Substitutions in an antibody Fv modelled against a bacterial putative inner membrane protein

An aspartate one residue from the end of the target sequence marks this site, placing a negative charge on a loop that also offers a terminal leucine and backbone hydrogen-bonding groups. The target is a putative inner membrane protein from bacteria, and the binder is an antibody Fv with a heavy chain (HC) and a light chain (LC). All structures and binding outcomes here are computed rather than measured.

Target sequence: MTTPCFRYQWDAAKALANRRKHGVSFDVAVGVFRDPLALTIADPAHSETEERWITLGVVPETGLLVVVHTWAEWSENEIDVRMISARRASRREQRDYEGGDL

Starting design: VH: QVQLVQSGAEVKKPGASVKVSCKASGYTPILSTTHWVRQAPGQGLEWMGRIKVYYNEPKYAPRLQDRVTMTRDTSTSTVYMELSSLRSEDTAVYYCARSDISGKEYWGQGTTVTVSS VL: DVVMTQSPLSLPVTLGQPASISCKSSQSLLLLGRVNFLNWFQQRPGQSPRRLIYEASKRASGVPDRFSGSGSGTDFTLKISRVEAEDVGVYYCMQDYGVPHTFGQGTRLEIK

Co-folded model of the target and the binder:
């Protein structure tokens, strides 16, 4: 197994809207994918046109984030991730992170 | 189609250790998890632990955590479960199961471990 | 540990009739306010377990539509609309919300 290559993408207008609404930049939020304890589940609300996922993970110096994204594994070691939204986790979601296990 | 093939049956004495292998055919996704579940004769299912294969990140059932170790070898697509200090109540069929985020799940054929004096 | 309690533990059913199995968890299995981490497994005699239902209500690949799951939070139900001879076996609910993942005691389904 070779080291995976992650390619992160997003719509610039959505990134600006997300930062205004939630105070989180997508540049920082991609850090959730480096958290080995992250929890990822299918996003049931928007499955009709594309598969979306929710990842709950810690980013150093920022804290626990909830990220909605896509996930496409090309060939063995290339992963395309498109960021859709990112926000800080609630206290309830913090307990989910601490107690959950997928 | 992915298949999980486990190592063969084992007979052990109390106090020994057993190491069961679970080899996956084909590609292992980044977000895959391999679980170990055992079933004593005539009993229900007991989750022992799981390993997030890419991250090499195991978690164990608390009542077994002092005796169980899960590891992986990415070059052979194999996950291992080792149980030490065996007791007669560890006699069971041991299953590996892999889940991926698409909801697909694959089970090994089971490995019978018998602990007897 | 999350305790999973199934009822009934023994379920004799007439061929072609419906069957229903209840599962209750000692705490909510609803993650992120969105997804219930409740599964149903079938184990036929002499076989490895097979997942029937995940996320409380989604059928796994290849599972006939006579199997359905429902419920949320702490109360869940597996239904078989018309029991067939091949449905004989033990059915387990299982939570994979937290560590340890835990199974119910099992429900033995038999044709009477």
């Amino acid at each position: 197994m070779t080291t995976p290559c992650f390619r992160y993408q997003w719509d610039a207008a959505k990134a600006l809207a997300n930062r205004r609404k939630h105070g989180v930049s997508f540049d920082v939020a991609v850090g959730v994918f480096r958290d080995p304890l992250a929890l990822t589940i299918a996003d049931p609300a928007h499955s009709e046109t594309e598969e979306r996922w929710i990842t709950l993970g810690v980013v150093p110096e920022t804290g626990l984030l909830v990220v909605v994204h896509t996930w496409a594994e090309w060939s063995e070691n290339e992963i395309d991730v498109r960021m859709i939204s990112a926000r800080r986790a609630s206290r309830r979601e913090q307990r989910d992170y601490e107690g959950g296990d997928l | 189609q992915v298949q999980l093939v486990q190592s063969g049956a084992e007979v052990k004495k109390p106090g020994a250790s057993v190491k069961v292998s679970c080899k996956a055919s084909g590609y292992t996704p980044i977000l895959s998890t391999t679980h170990w579940v055992r079933q004593a004769p005539g009993q229900g299912l007991e989750w022992m632990g799981r390993i997030k294969v890419y991250y090499n990140e195991p978690k164990y059932a608390p009542r077994l955590q002092d005796r169980v170790t899960m590891t992986r070898d990415t070059s052979t697509s194999t996950v291992y479960m080792e149980l030490s200090s065996l007791r007669s109540e560890d006699t069971a069929v041991y299953y590996c199961a892999r889940s991926d985020i698409s909801g697909k799940e694959y089970w090994g054929q089971g490995t019978t471990v018998t602990v007897s004096s | 540990d999350v305790v999973m309690t199934q009822s009934p533990l023994s379920l004799p059913v007439t061929l072609g009739q419906p069957a229903s199995i209840s599962c209750k968890s000692s705490q909510s299995l609803l993650l992120l306010g969105r997804v219930n981490f409740l599964n149903w497994f079938q184990q036929r005699p002499g076989q490895s377990p097979r997942r029937l239902i995940y996320e409380a209500s989604k059928r796994a690949s290849g599972v006939p539509d006579r199997f359905s799951g429902s419920g949320s939070g702490t109360d869940f139900t597996l239904k078989i609309s018309r029991v067939e001879a091949e449905d004989v076996g033990v059915y387990y609910c299982m939570q994979d919300y937290g560590v340890p993942h835990t199974f119910g005691q099992g429900t033995r389904l038999e044709i009477k």

Numbering runs sequentially along each chain and follows no antibody scheme. In the starting model, HC Arg50, HC Lys59 and LC His101 surround target Asp101. CDR-H1 and CDR-H3 meet target Trp71, CDR-H2 lies along the target loop containing Pro36, and CDR-L1 covers target Ile41. Each round modifies the best design so far, called the template, and is compared with it.

In round 1, predicted binding by the HC Arg50His + HC Tyr55Arg + LC Asp96Lys variant trails that of the template by a wide margin. In the template, HC Arg50 forms a salt bridge with target Asp101, HC Tyr55 hydrogen-bonds to the backbone of target Phe33 and rests on Pro36, and LC Asp96 grazes the target's tail. The variant has no reliable pose, so loss of these contacts is only a plausible explanation.

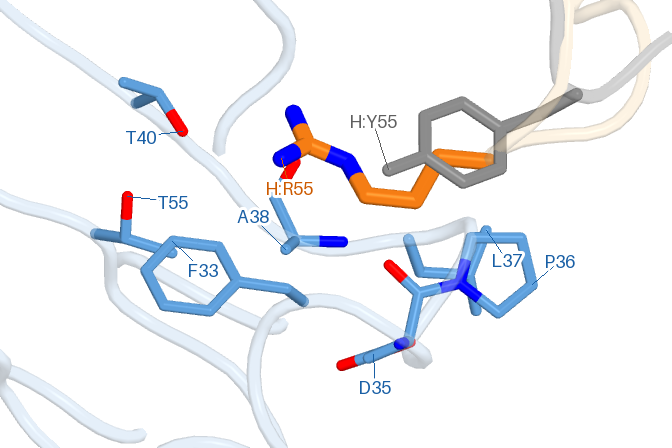
HC Tyr55Arg, overlaid on the template's pose, with the old side chain in gray, the new one in orange and target residues including Phe33, Pro36 and Leu37 in blue. In every panel, a dashed line is a polar contact in that particular model; only those that persist from model to model count as bonds in the text.

Round 2 tests LC Asp96Gly, and the computed verdict is that it destabilizes binding. The aspartate makes only glancing contact with target Asp101 and Leu102, and the glycine variant cannot be placed with confidence. The contacts do not explain the decline.

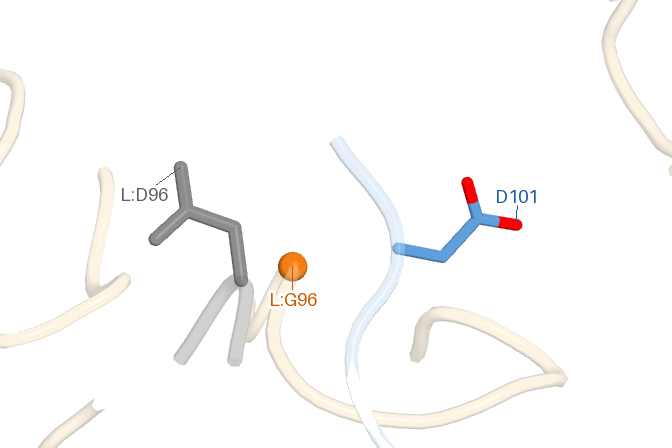
LC Asp96Gly beside target Asp101.

The takeaway for HC Pro29Trp + LC Tyr97Lys in round 3 is that predicted binding deteriorates. HC Pro29 only skims target Glu73, whereas LC Tyr97 hydrogen-bonds to target Asp96, lies against Gly100 and pairs backbone to backbone with Asp101. Losing the tyrosine may be the greater cost, but neither substitution is isolated and the variant's pose is uncertain.

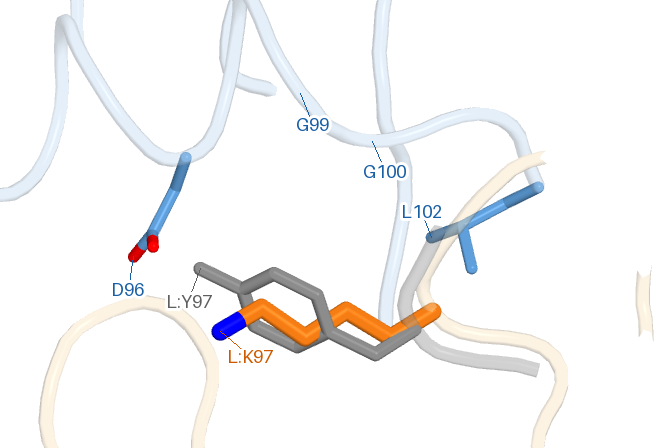
LC Tyr97Lys with target Asp96, Gly99, Gly100 and Leu102.

In round 4, HC Ser102Tyr is predicted to render the Fv more potent at binding the target. The CDR-H3 serine scarcely reaches target Trp53. Tyrosine packs against that tryptophan and adds a hydrogen bond to target Glu73, suggesting that a larger, aromatic side chain uses surface that serine leaves open. This variant becomes the template.

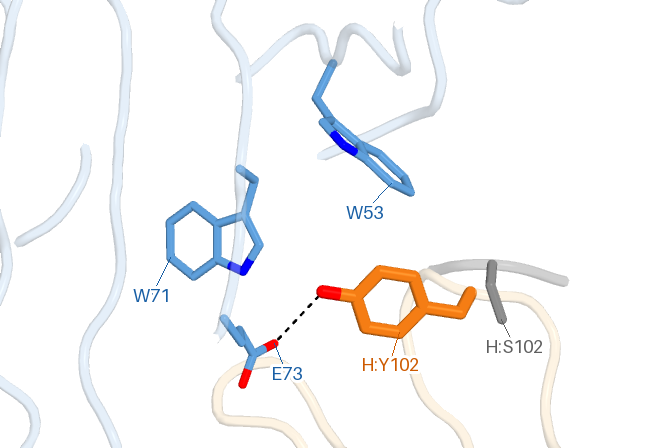
HC Ser102Tyr with target Trp53, Trp71 and Glu73.

Against the target, the HC Leu31Tyr variant of round 5 is predicted to perform far worse than the template. This CDR-H1 leucine sits on target Trp71, and no dependable pose emerges with tyrosine. The longer, rigid side chain and its hydroxyl may fit poorly on this nonpolar patch.

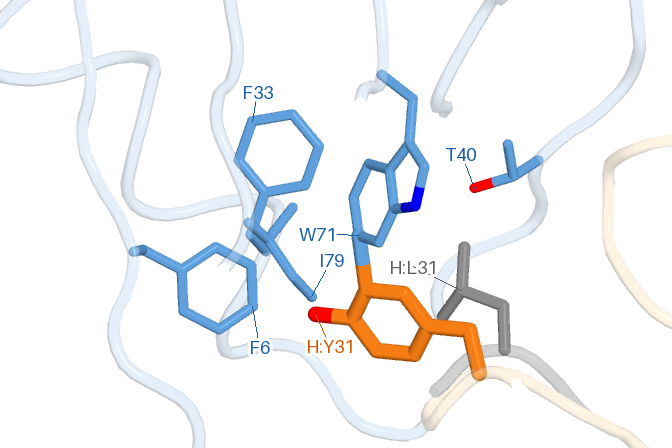
HC Leu31Tyr with target Phe6, Phe33, Thr40, Trp71 and Ile79.

Round 6 brings LC Phe37Leu, a probable improvement in modelled binding. In CDR-L1, phenylalanine contacts target Ile41 and Leu102. Leucine keeps only the Leu102 contact, and LC Leu31 also leaves target Leu39. The contacts alone do not account for the gain, although a smaller hydrophobe may sit more comfortably against the target's tail. The substitution is carried forward.

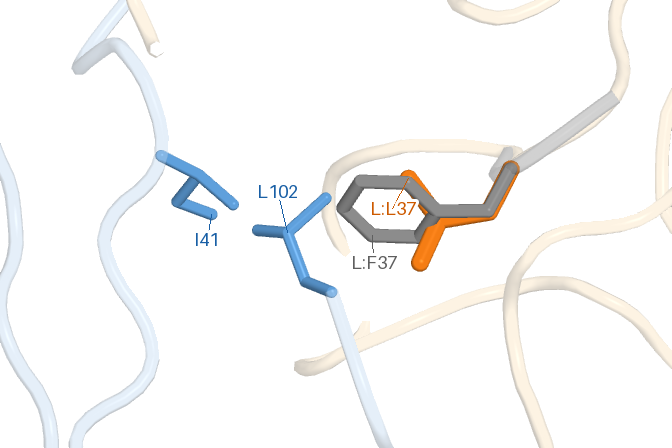
LC Phe37Leu with target Ile41 and Leu102.

In round 7, computed binding by the HC Tyr54Leu + HC Tyr55Val + LC Gly98Pro variant falls far behind that of the template. HC Leu54 and HC Val55 still touch target Pro4 and Pro36, respectively, but valine has no hydroxyl for the backbone of target Phe33. LC residue 98 stays marginal to target Gly99. Elsewhere, HC Lys52 switches its hydrogen bond from the backbone of target Ala38 to that of Leu102, HC Glu57 leaves target Leu37, and HC Lys59 loses its salt bridge with target Asp101. A broader disturbance of CDR-H2 seems likely, though no single substitution can be blamed.

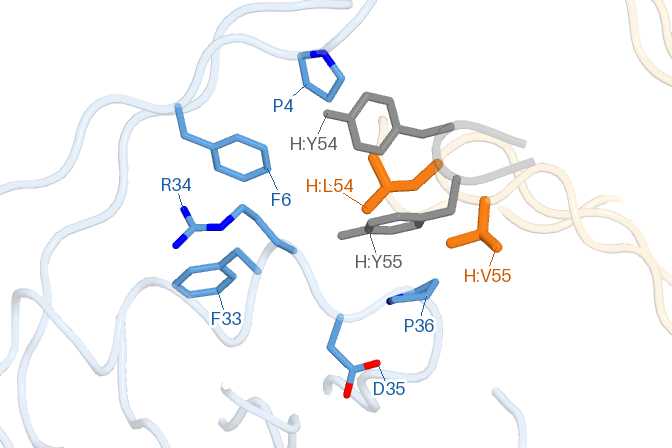
HC Tyr54Leu + HC Tyr55Val with target residues including Pro4, Phe6, Phe33 and Pro36.

For LC Leu37Tyr in round 8, the prediction is strong destabilization of binding. Tyrosine reaches target Ile41 as well as Leu102. New contacts join HC Lys52 to the backbone of target Pro36 and LC Leu31 to target Leu102, but LC Val35 loses target Ile41 and HC Ile101 loses target Thr40. Both aromatic residues tried here rank below leucine, so a ring may crowd the site, with the hydroxyl perhaps adding a burial cost.

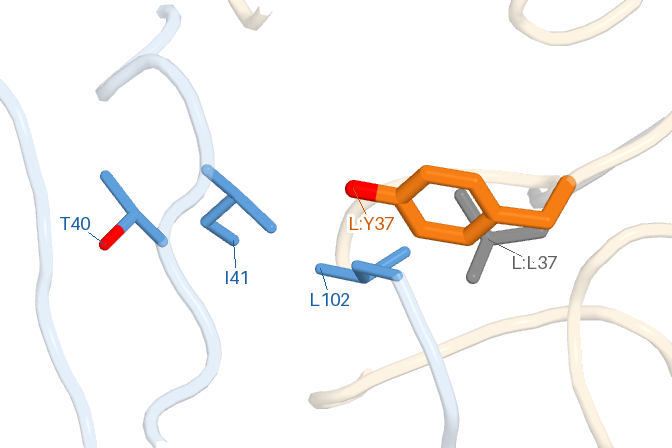
LC Leu37Tyr with target Thr40, Ile41 and Leu102.

For HC Lys52Trp + HC Glu57Tyr + HC Ile101Val in round 9, the upshot is that expected binding deteriorates sharply. In the template, HC Lys52 hydrogen-bonds to the backbone of target Ala38, HC Glu57 lies on target Pro36 and Leu37, and HC Ile101 meets target Thr40 and Trp53. A bulky tryptophan or a shortened aliphatic side chain could disrupt this arrangement, but without a trustworthy pose the cause remains open.

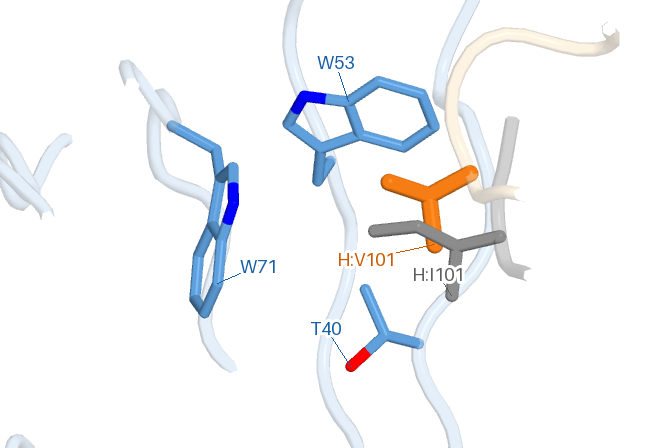
HC Ile101Val with target Thr40, Trp53 and Trp71.

In round 10, HC Arg50Lys + LC Leu32Phe + LC Leu37Gly leaves the Fv far less potent in predicted binding. The original residues supply, in order, the salt bridge to target Asp101, packing against target Ile41, Glu93 and Asp96, and contact with target Leu102. The variant finds no convincing placement. Since charge is conserved, altered reach, shape or flexibility is the likelier cause.

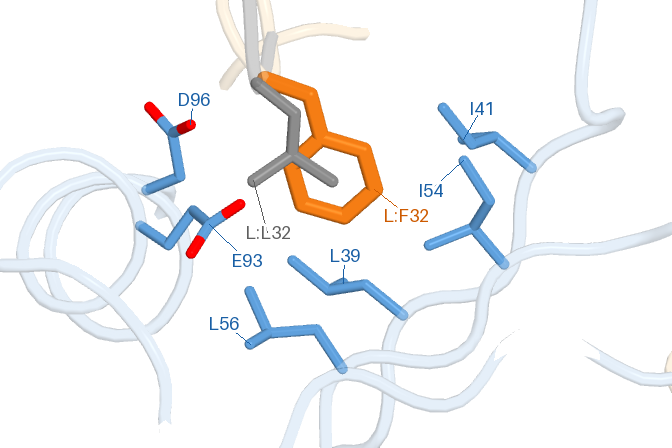
LC Leu32Phe with target residues including Ile41, Glu93 and Asp96.

The HC Glu57Tyr + LC Asp96Gly variant of round 11 is computed to perform better against the target than the template. Tyrosine covers target Pro36 and Leu37 as glutamate does, and its ring plausibly suits these nonpolar residues better. Glycine, like aspartate, only brushes the tail. HC Lys52 moves its hydrogen bond from the backbone of target Ala38 to that of Leu102, while LC Leu31 gains packing with target Leu102 and LC His101 with target Asp101. Both substitutions enter the template. Each also appears in a poorer variant (rounds 2 and 9), so the accompanying residues matter.

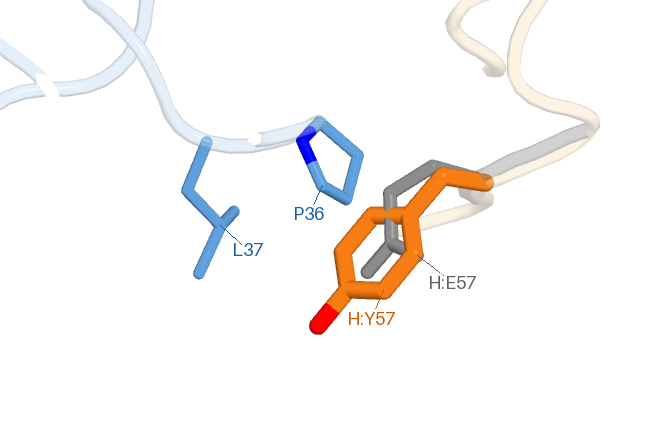
HC Glu57Tyr with target Pro36 and Leu37.

Round 12 brings HC Pro29Lys + HC Tyr57Met + LC Leu30Asn, a probable draw in modelled binding. HC Lys29 gains packing with target Glu73 as HC Tyr27 loses it. HC Met57 keeps target Pro36 but gives up Leu37, HC Leu31 leaves target Thr40, and LC residue 30 remains peripheral. Gains and losses may cancel, and the template is unchanged.

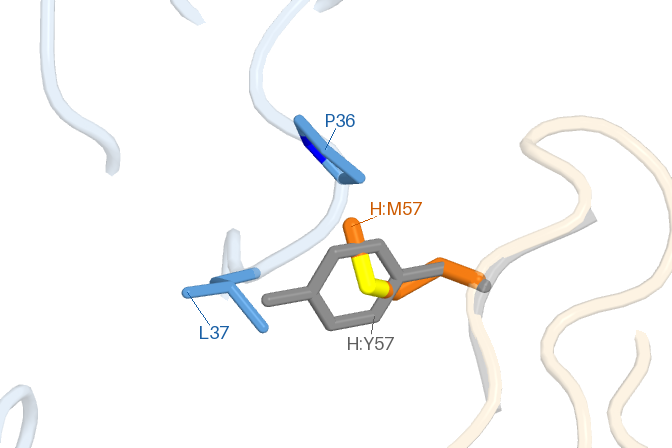
HC Tyr57Met with target Pro36 and Leu37.

In round 13, predicted binding by the LC Leu32Lys variant lags far behind that of the template. The leucine nestles against target Ile41, Glu93 and Asp96, and its backbone hydrogen-bonds to that aspartate. Lysine yields no reliable pose despite the two nearby acids, which suggests that nonpolar fit matters more here than complementary charge.

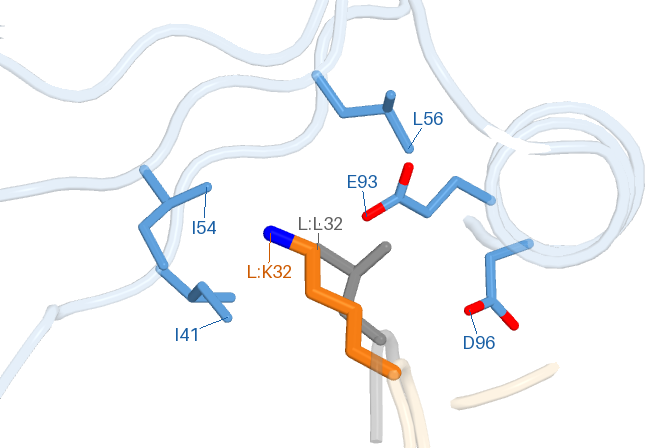
LC Leu32Lys, overlaid on the template's pose, with target Ile41, Ile54, Leu56, Glu93 and Asp96.

Round 14 tests LC Leu37Asp, which is computed to be destabilizing for binding. Aspartate hardly reaches target Leu102, and a short, charged side chain is presumably a poor partner for it. HC Lys52 trades the backbone of target Leu102 for those of Pro36 and Ala38, and HC Tyr27 leaves target Glu76. LC Arg34 loses its salt bridge with target Asp43 and approaches the like-charged target Arg87.

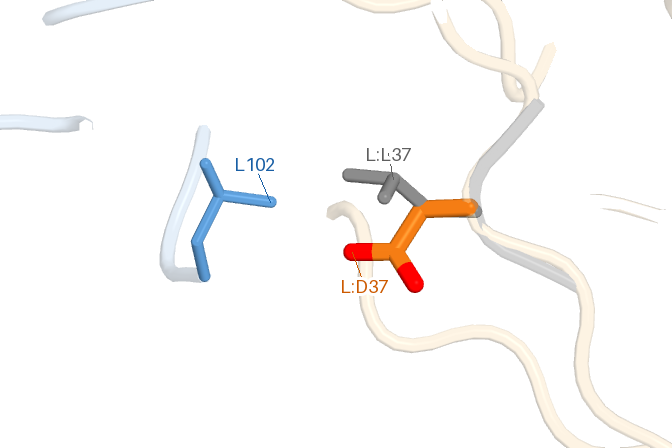
LC Leu37Asp beside target Leu102.

The takeaway for HC Arg50Phe + HC Tyr55His in round 15 is that modelled binding weakens. Phenylalanine touches target Asp101 but cannot form the salt bridge. Histidine retains target Pro36 while losing Arg34 and the hydrogen bond to Phe33. CDR-L3 gains backbone hydrogen bonds to the tail, but HC Lys52 and LC Leu31 release target Leu102, and LC Leu32 stops packing against target Asp96. The gains apparently do not offset the losses.

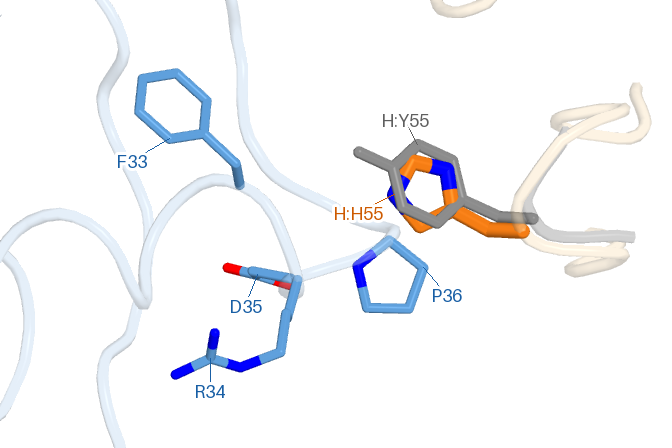
HC Tyr55His with target Phe33, Arg34, Asp35 and Pro36.

In round 16, HC Tyr102Phe + LC Arg34Ser + LC Val99Ala is expected to make the Fv a more potent binder. Phenylalanine stays on target Trp53 without the hydrogen bond to Glu73, suggesting that the ring is the useful feature. Serine gives up the arginine's salt bridge with target Asp43 and its packing against Ile41 and Ile54, merely grazing Ile41 and Pro44. Alanine still meets target Asp101, while LC Tyr97 loses target Gly100. These changes do not explain the gain, and no one substitution can be credited. All three are kept.

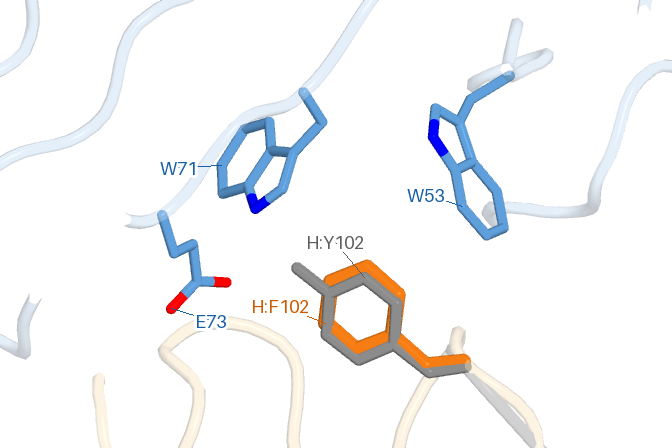
HC Tyr102Phe with target Trp53, Trp71 and Glu73.

Against the target, the HC Tyr54Trp + LC Leu31Arg + LC Gly98His variant of round 17 is predicted to fare much worse than the template. Tryptophan preserves contact with target Pro4 and Phe6. Arginine keeps target Asp96 but exchanges Leu102 for Leu39, and histidine adds a hydrogen bond to the backbone of target Gly99. Meanwhile, target Asp101 loses its packing with LC Ala99 and a hydrogen bond from LC His101, so a looser hold on the tail may be responsible.

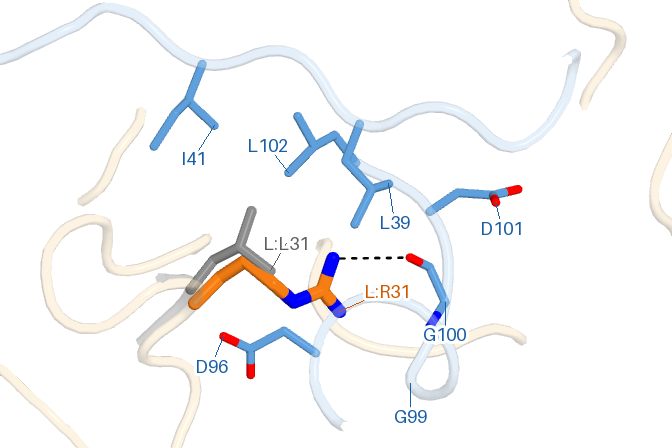
LC Leu31Arg with target residues including Leu39, Asp96, Asp101 and Leu102.

The best design overall is that of round 16, whose predicted binding is far better than that of the starting design. It carries HC Glu57Tyr + HC Ser102Phe + LC Arg34Ser + LC Phe37Leu + LC Asp96Gly + LC Val99Ala, and its interface is modelled with confidence.

Final design: VH: QVQLVQSGAEVKKPGASVKVSCKASGYTPILSTTHWVRQAPGQGLEWMGRIKVYYNYPKYAPRLQDRVTMTRDTSTSTVYMELSSLRSEDTAVYYCARSDIFGKEYWGQGTTVTVSS VL: DVVMTQSPLSLPVTLGQPASISCKSSQSLLLLGSVNLLNWFQQRPGQSPRRLIYEASKRASGVPDRFSGSGSGTDFTLKISRVEAEDVGVYYCMQGYGAPHTFGQGTRLEIK

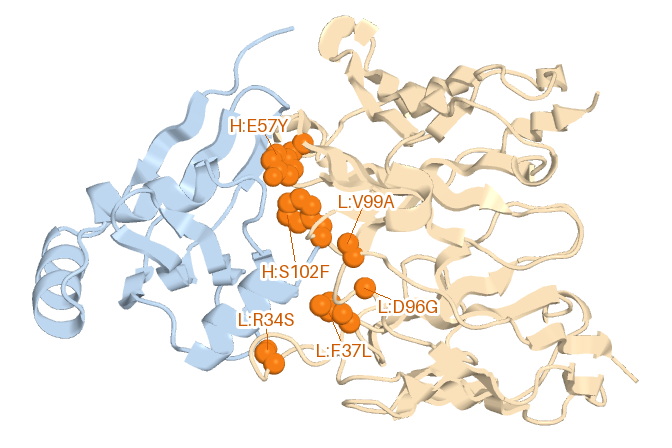
The whole final complex, with the target in pale blue, the binder in pale orange and the side chains that differ from the start as orange spheres.

The predictions favor a binder that holds the target's tail through polar contacts, with HC Arg50 and LC His101 at target Asp101, HC Lys52 at the backbone of target Leu102, and LC Tyr97 at nearby target Asp96. They favor an aromatic ring at HC 102 against target Trp53 and a tyrosine at HC 55 that reaches the backbone of target Phe33. An uncharged residue at HC 57, tyrosine or possibly methionine, appears to suit target Pro36. Among these positions, only HC 102 is tested alone.

Single substitutions support leucine at HC 31 against target Trp71, at LC 32 against target Ile41, and at LC 37 against target Leu102. The predictions argue against tyrosine at HC 31, lysine at LC 32, and aromatic or acidic residues at LC 37, as well as combinations that replace HC Arg50 or HC Tyr55. The salt bridge from LC 34 and the hydroxyl at HC 102 appear dispensable, and a well-fitting side chain seems to matter more than an additional contact.